The target is a hemerythrin-like metal-binding protein from Pseudomonadota.

Target sequence: MLIHWGQRFETGITEIDREHRHLVDLTNSLSASLEKPEPHILQSVFMQLAGYICHHLVSEETLAAHHRVDAALQQRLQQEHQAFVAEIGRLQKKMESDPVHTAQALQACLTDFINHHVLVTDFELAAALPKEHPQRHHEASEAEHRVRTLHGVGGKS

Starting binder sequence: MKLISDEELDKMMEEGMEEYEKQMEEAESEEEAESARKQFKTPMEAIRLYRKFRYEFLKKLRKR

In silico complex, binder last:
Amino acid sequence: MLIHWGQRFETGITEIDREHRHLVDLTNSLSASLEKPEPHILQSVFMQLAGYICHHLVSEETLAAHHRVDAALQQRLQQEHQAFVAEIGRLQKKMESDPVHTAQALQACLTDFINHHVLVTDFELAAALPKEHPQRHHEASEAEHRVRTLHGVGGKS
Amino acid sequence: MKLISDEELDKMMEEGMEEYEKQMEEAESEEEAESARKQFKTPMEAIRLYRKFRYEFLKKLRKR
Repeated sequence: MLIHWGQRFETGITEIDREHRHLVDLTNSLSASLEKPEPHILQSVFMQLAGYICHHLVSEETLAAHHRVDAALQQRLQQEHQAFVAEIGRLQKKMESDPVHTAQALQACLTDFINHHVLVTDFELAAALPKEHPQRHHEASEAEHRVRTLHGVGGKS
Repeated sequence: MKLISDEELDKMMEEGMEEYEKQMEEAESEEEAESARKQFKTPMEAIRLYRKFRYEFLKKLRKR
């Protein structure tokens, strides 16, 4: 089943939306090959997920802490992220011995993460963050700065 | 696909430790301190996972 990207995914925070789009694209790529998962595709998906985890999940938690988002929400982010990381690690261990079931379980895991974390918890986070403002005469420098740090888009001084 | 280098991963870990130290210094309650401690686990586990997956990915690429 393919996930259609649309306005319902748009938090309004550019860096968050970009990373969520990447995850949707990965999930759709995996869904397209579930019945005959080629080893290189599944390996590539796991590698890209590891990168997503390093860049995006860490960024969200740092952003939430920096803006002193409600402690219960920060705790929920951390718990959901840790559960996701653990499940990705668990599934990757099974890739060689059972690639068809691993691909199916991974697709279910990603779909669940999108439906219950990306579209729920991350929207609560976005609503608790400062909104991006239209003062953009210096956009190139700010874009480069934000992308190069773990503090994410909300790291404005 | 571009892989994250060990130098970049080390920098991510260093930044995570600096953010943790800042969060602990600014914590005004036990709840905030516990959140900071849990937050530091995320970059630690993420980087560990990435190194493991990268090692296995590159190993298989070399075996062909």

All the structures and effects described here were predicted by computer and judged at the binding interface, not measured.

The first step was Glu56Lys, and the predicted affinity fell far below that of the starting design, which remained the baseline. Glu56, on the binder's second helix, had made a hydrogen bond to the target's Gln92. With lysine there, the complex could not be placed with confidence. The charge reversal may have mattered, but one hydrogen bond hardly explains so large a loss.

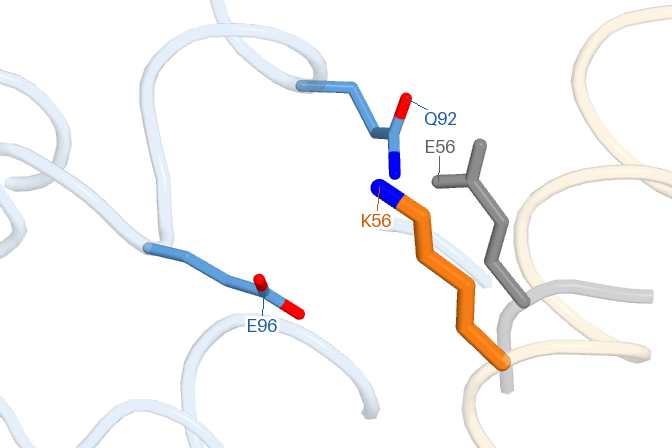
Glu56Lys near the target's Gln92 and Glu96, with the old side chain in gray, the new one in orange and target residues in blue. Each close-up shows one of several predicted models, with close polar atoms joined by dashes; the text counts only contacts that most of the models share.

For Tyr50Met, the computed strength of binding shrank sharply. The binder's Tyr50 had lain against the target's Met47, Ala50, Gly51 and Cys54, and the variant had no reliable bound position. Alanine and glycine leave a shallow surface on a helix, which a flat ring probably covered better than a flexible methionine could.

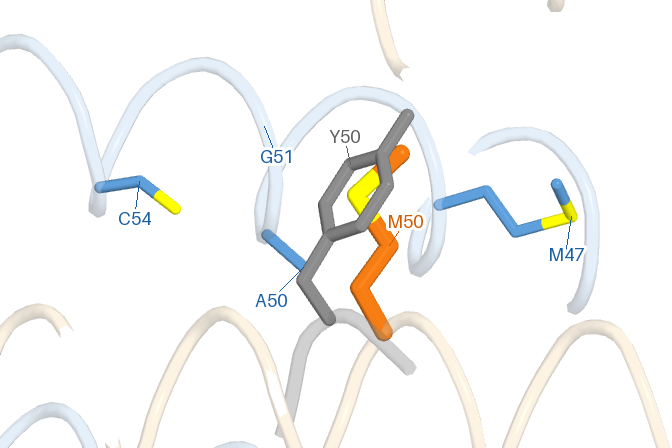
Tyr50Met with the target's Met47, Ala50, Gly51 and Cys54.

Benchmarked against the baseline, Gln39Thr ranked higher for predicted binding. Gln39, on the binder's second helix, had rested against the target's Glu61. Threonine kept that contact and added a hydrogen bond to the target's Gln78. Its short side chain holds a hydroxyl close to the backbone, which seemed to suit this polar patch. The variant became the baseline.

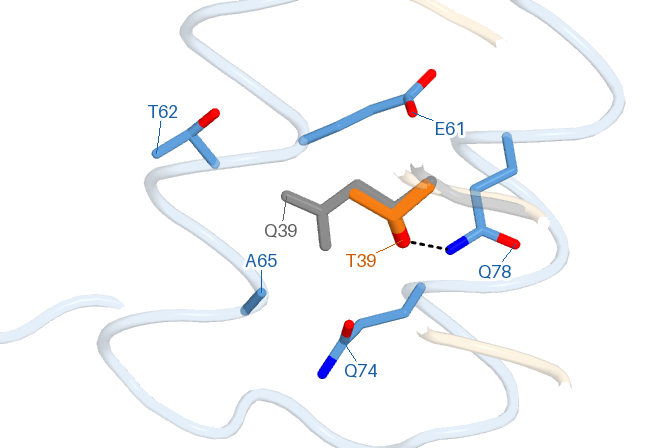
Gln39Thr with the target's Glu61, Gln78 and neighboring residues.

Engineered into the new baseline, Lys38Ser/Ala46Ser greatly loosened modelled binding. Binder position 38 traded a backbone hydrogen bond to the target's Gln82 for a hydrogen bond to Gln78. Ser46 sat against the target's Ile53 and Cys54 as alanine had, while the binder's Phe53 lost touch with the target's Met47. A hydroxyl may have been unwelcome on that nonpolar patch, although the two edits could not be separated. Both were dropped.

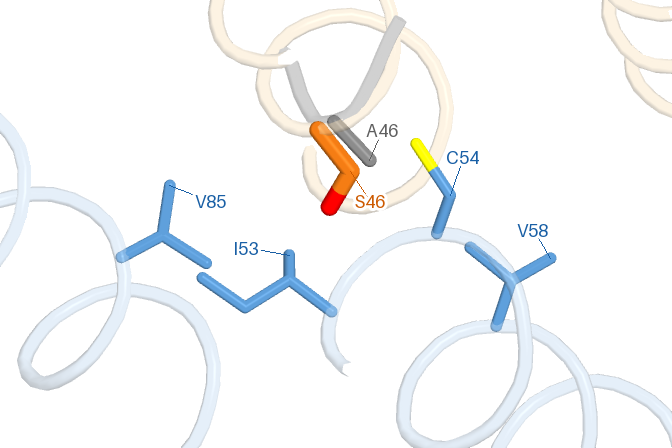
Ala46Ser with the target's Ile53, Cys54, Val58 and Val85.

Ser35Gln/Leu49Tyr/Lys60Glu came next, and the prediction placed it far below the baseline, with no dependable docking arrangement. In the baseline, the binder's Ser35 had hydrogen-bonded to the target's Gln78, Leu49 had grazed the target's Ile53, Val85, Ile88 and Gly89, and Lys60 had no lasting partner. The larger side chains at 35 and 49 might have crowded the interface, but no single edit could be blamed.

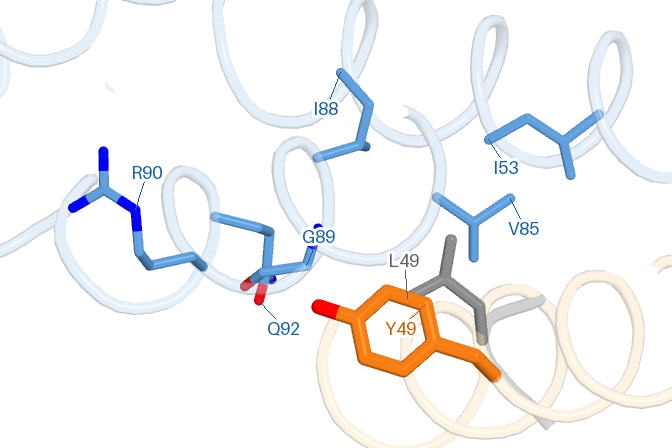
Leu49Tyr, laid onto the earlier design's pose, with the target's Ile53, Val85, Ile88 and Gly89.

For Lys38Asn/Phe57Asp, the expected affinity declined steeply, and the binder's placement became uncertain. Its Lys38 had made the backbone hydrogen bond to the target's Gln82, and its Phe57 had packed against the target's Gln43 and Met47. Aspartate is small, charged and costly to bury, so it was plausibly a poor substitute for a ring beside methionine, though the edit at 38 may have contributed.

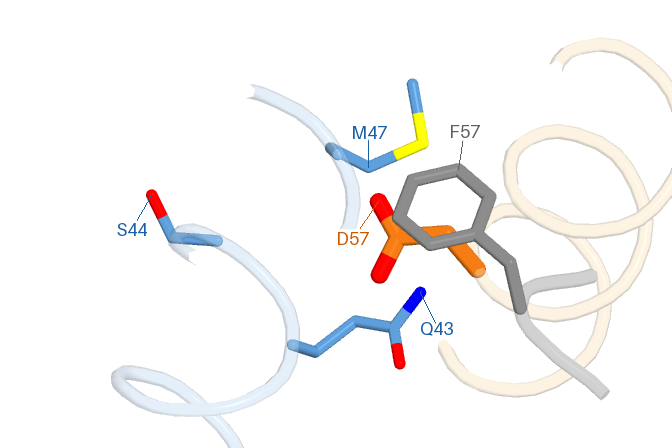
Phe57Asp with the target's Gln43, Ser44 and Met47.

Leu3Ser/Glu56Ile also brought a large predicted decline from the baseline, again without a trustworthy model of the complex. Leu3, in the binder's N-terminal loop, had packed on the target's Met47, and serine offers little nonpolar surface in its place. Isoleucine at 56 could not reproduce the hydrogen bond to the target's Gln92. Either loss might have been responsible.

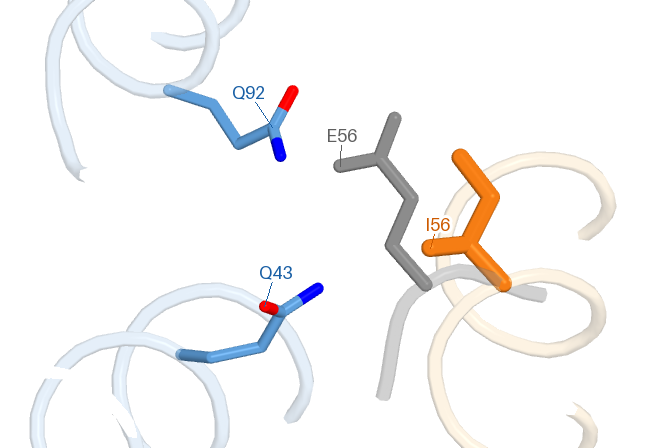
Glu56Ile with the target's Gln43 and Gln92.

With Thr42Leu/Ala46Lys/Lys60Glu, the modelled strength of binding shrank. The binder's Thr42 had packed against and hydrogen-bonded to the target's Glu61, which leucine only brushed. Lys46 kept alanine's contacts, reached the target's Val58 and formed a salt bridge with Glu61, while Glu60 settled against the target's Pro39, His40 and Gln43.

Elsewhere, the binder gained contacts with the target's Arg68, but its Lys38 and Glu56 lost their hydrogen bonds. The new salt bridge may not have repaid those losses and the cost of putting a charge on a nonpolar patch. The baseline stayed as it was.

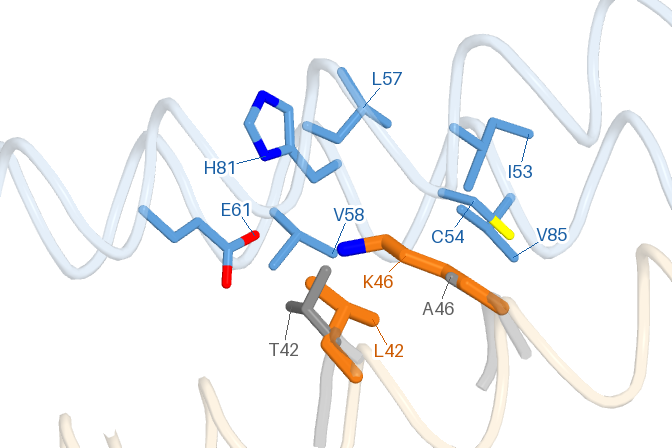
Ala46Lys and Thr42Leu with the target's Ile53, Cys54, Val58 and Glu61.

Set against the baseline, Ala46Trp/Tyr50Trp/Arg54Met ranked far lower for computed binding and gave no convincing complex. These binder positions occupy successive turns of the second helix. Ala46 had fitted against the target's Ile53 and Cys54, Tyr50 had covered the surface from Met47 to Cys54, and Arg54 had leaned on the target's Met47. Two tryptophans may simply have been too bulky where the helices ran close together.

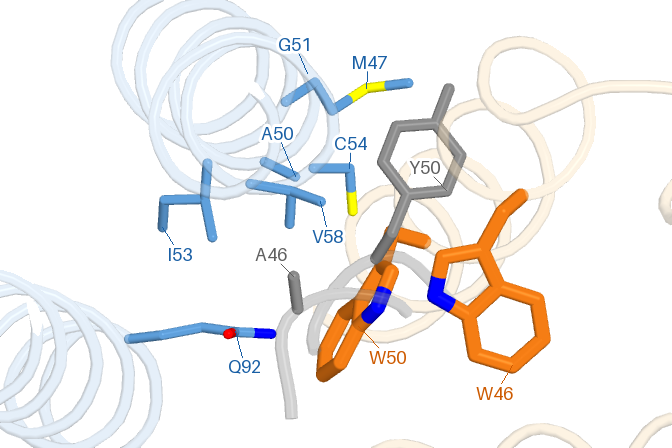
Tyr50Trp and Ala46Trp with the target's Met47, Ala50, Gly51, Ile53 and Cys54.

Introducing Thr42Leu/Phe53Ala/Glu56Ala was predicted to loosen binding greatly. Leu42 gave up threonine's hydrogen bond but packed against the target's Leu57, Val58, Glu61 and His81. The binder's Phe53 had nestled among the target's Phe46, Met47, Ala50, Ile88, Gly89 and Gln92, whereas alanine reached only Met47. Hydrogen bonds from binder positions 52 and 56 to Gln92 vanished too, as did the one from Lys38 to Gln82. The packing gained at 42 apparently could not offset these losses.

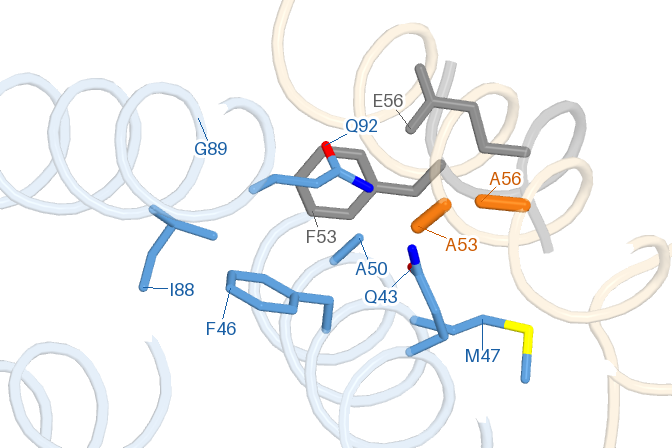
Phe53Ala and Glu56Ala with the target's Gln43, Phe46, Met47, Ile88 and Gln92.

Modelling of Gln23Arg/Pro43Asp placed it above the baseline. On the binder's first helix, Arg23 only skimmed the target's Ala65, where glutamine had packed. On the second, Asp43 lay against the target's Val58 as proline had. The hydrogen bond to the target's Glu61 passed from the binder's Thr42 to Thr39, and Lys38 exchanged its bond to Gln82 for packing on Gln78.

These contacts did not clearly explain the gain. Proline cannot donate a backbone hydrogen bond, so removing it may have eased the helix, but that edit was not tested alone. Both edits were carried forward.

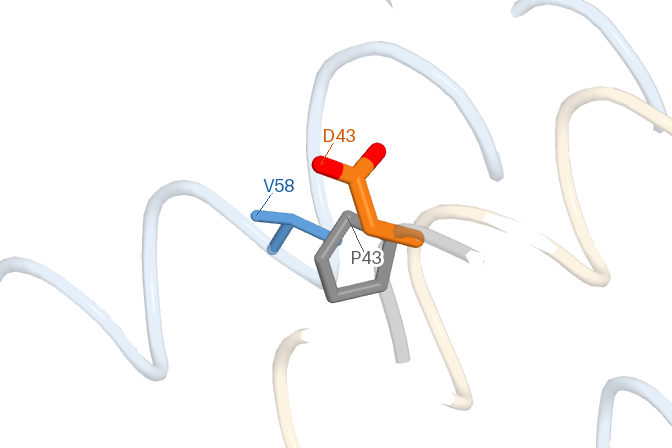
Pro43Asp with the target's Val58.

For Met12Lys/Thr42Tyr, the predicted affinity dropped heavily. Met12, on the binder's first helix, had packed on the target's Cys54, and lysine instead hydrogen-bonded to His55. Thr42 by now made only glancing contacts, whereas tyrosine spread across the target's Leu57, Val58, Glu61, His81 and Val85. However, the binder's Lys38, Thr39 and Ala46 each lost packing, suggesting that the ring had displaced its neighbors. The lost methionine contact may also have counted.

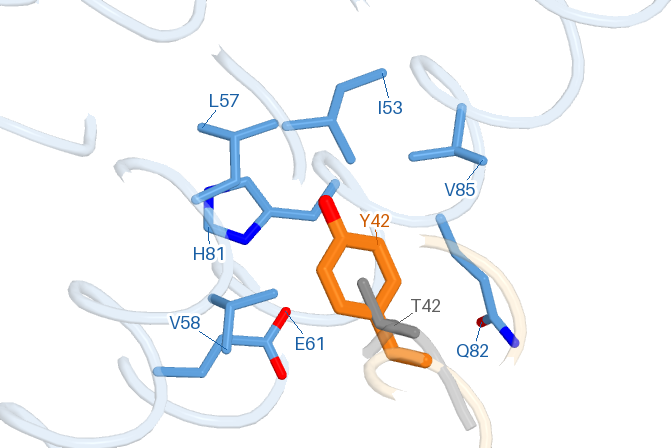
Thr42Tyr with the target's Leu57, Val58, Glu61, His81 and Val85.

Phe53Ala on its own produced a large decline from the baseline in computed affinity. The ring had packed against the target's Phe46, Ala50, Ile88 and Gln92, while alanine touched only Met47. The binder shifted, its Met1 left the target's Ser44, and its Lys52 lost the hydrogen bond to Gln92. This isolated edit suggested that Phe53 both filled a largely hydrophobic pocket and held the binder in register.

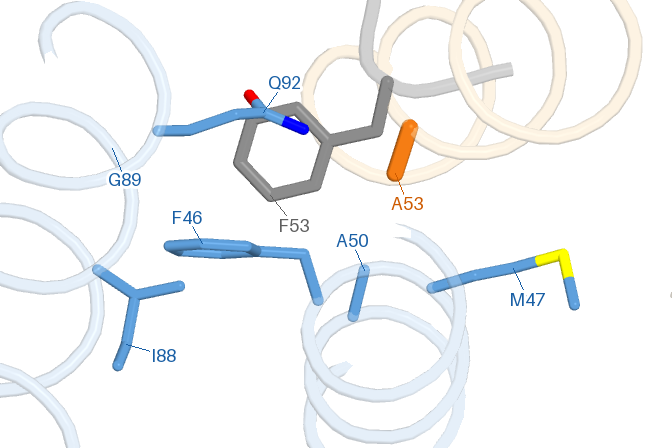
Phe53Ala with the target's Phe46, Met47, Ala50, Ile88 and Gln92.

For Asp43Leu/Lys60Glu/Arg64Gln, the expected strength of binding grew. Leu43 kept the contact with the target's Val58, now with a nonpolar side chain to match. The binder's Lys60 had in this baseline touched the target's Gln43 and formed a salt bridge with Glu96; glutamate packed against Pro39 and His40 instead. At the binder's C-terminus, Gln64 also reached His40, where arginine had found no steady partner.

Farther away, the binder's Met12 and Glu19 gained packing on the target's His55 and Thr62, and Glu31 hydrogen-bonded to Gln75, although Met1 left Ser44. Lys60Glu had appeared in two unsuccessful variants, so it was no guarantee of a gain. The three edits entered the baseline together.

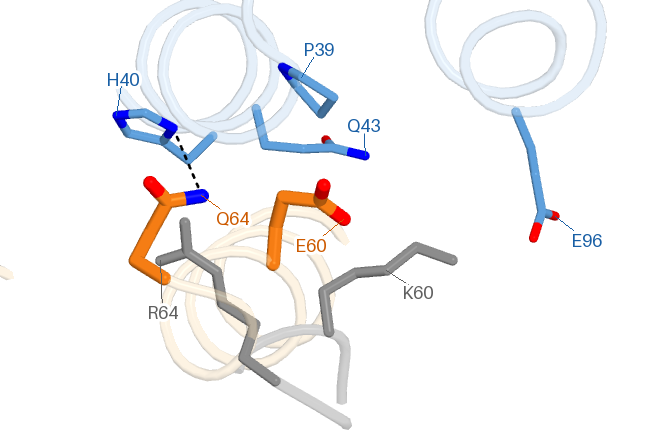
Lys60Glu and Arg64Gln with the target's Pro39, His40, Gln43 and Glu96.

Compared with that baseline, Glu8His/Glu26Lys/Phe53Leu ranked lower for predicted binding and was set aside. Binder position 8 had no steady contact before or after, and position 26 lost a faint one with the target's Arg68. Leu53 still touched the target's Phe46, Met47 and Gln92, but no longer Ala50 or Ile88. Some packing appeared elsewhere, while the binder's Phe57 lost contacts and Glu31 its hydrogen bond. Leucine probably filled the pocket only partly, though the other edits could have played a role.

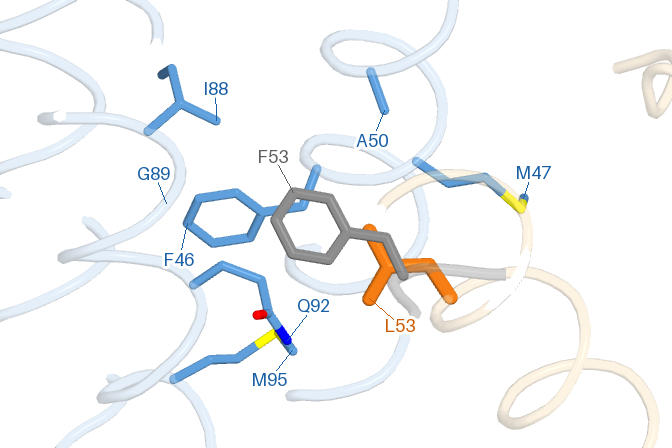
Phe53Leu with the target's Phe46, Met47, Ala50, Ile88 and Gln92.

Engineered into the baseline, Glu32Arg roughly preserved modelled binding. Glu32, early in the binder's second helix, had formed a salt bridge with Arg68 in a target loop. Arginine packed against that residue despite their like charges and hydrogen-bonded to the backbone of the target's Ala65. These new contacts may have made up for the salt bridge, but the edit was not kept.

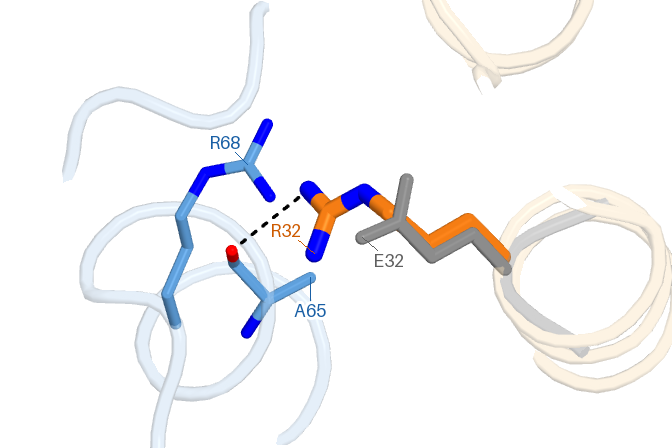
Glu32Arg with the target's Ala65 and Arg68.

The best design overall was therefore the one reached with Asp43Leu/Lys60Glu/Arg64Gln. It differed from the start by Gln23Arg/Gln39Thr/Pro43Leu/Lys60Glu/Arg64Gln and ranked far higher for predicted binding, with a confidently modelled interface.

Final binder sequence: MKLISDEELDKMMEEGMEEYEKRMEEAESEEEAESARKTFKTLMEAIRLYRKFRYEFLKELRKQ

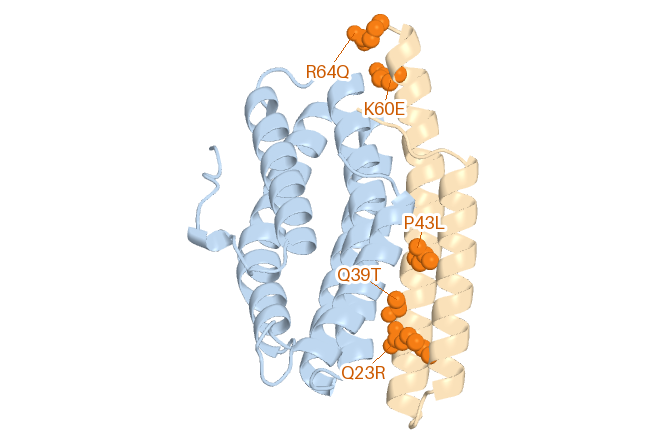
The final complex, with the target in pale blue, the binder in pale orange and side chains that differ from the start as orange spheres.

Against this target, the predictions favored a helix with an aromatic center: binder Phe53 in the pocket around the target's Phe46, Ala50 and Ile88, and Tyr50 over the target's Ala50 and Gly51. Those two had the clearest support. The binder's Leu3 and Phe57 also covered the target's Met47, and a small, nonpolar Ala46 fitted against the target's Ile53 and Cys54.

Toward the edges, the models favored short hydroxyl side chains at binder positions 35 and 39, facing the target's Gln78 and Glu61, and keeping Glu56 near Gln92. Leu43 against the target's Val58, and Glu60 and Gln64 against His40, were favored only as a set, while position 32 tolerated either charge. The predictions argued against shrinking or replacing the central rings and, less directly, against bulky side chains at binder positions 42, 46 and 49, since variants carrying them fared worse even when they added contacts.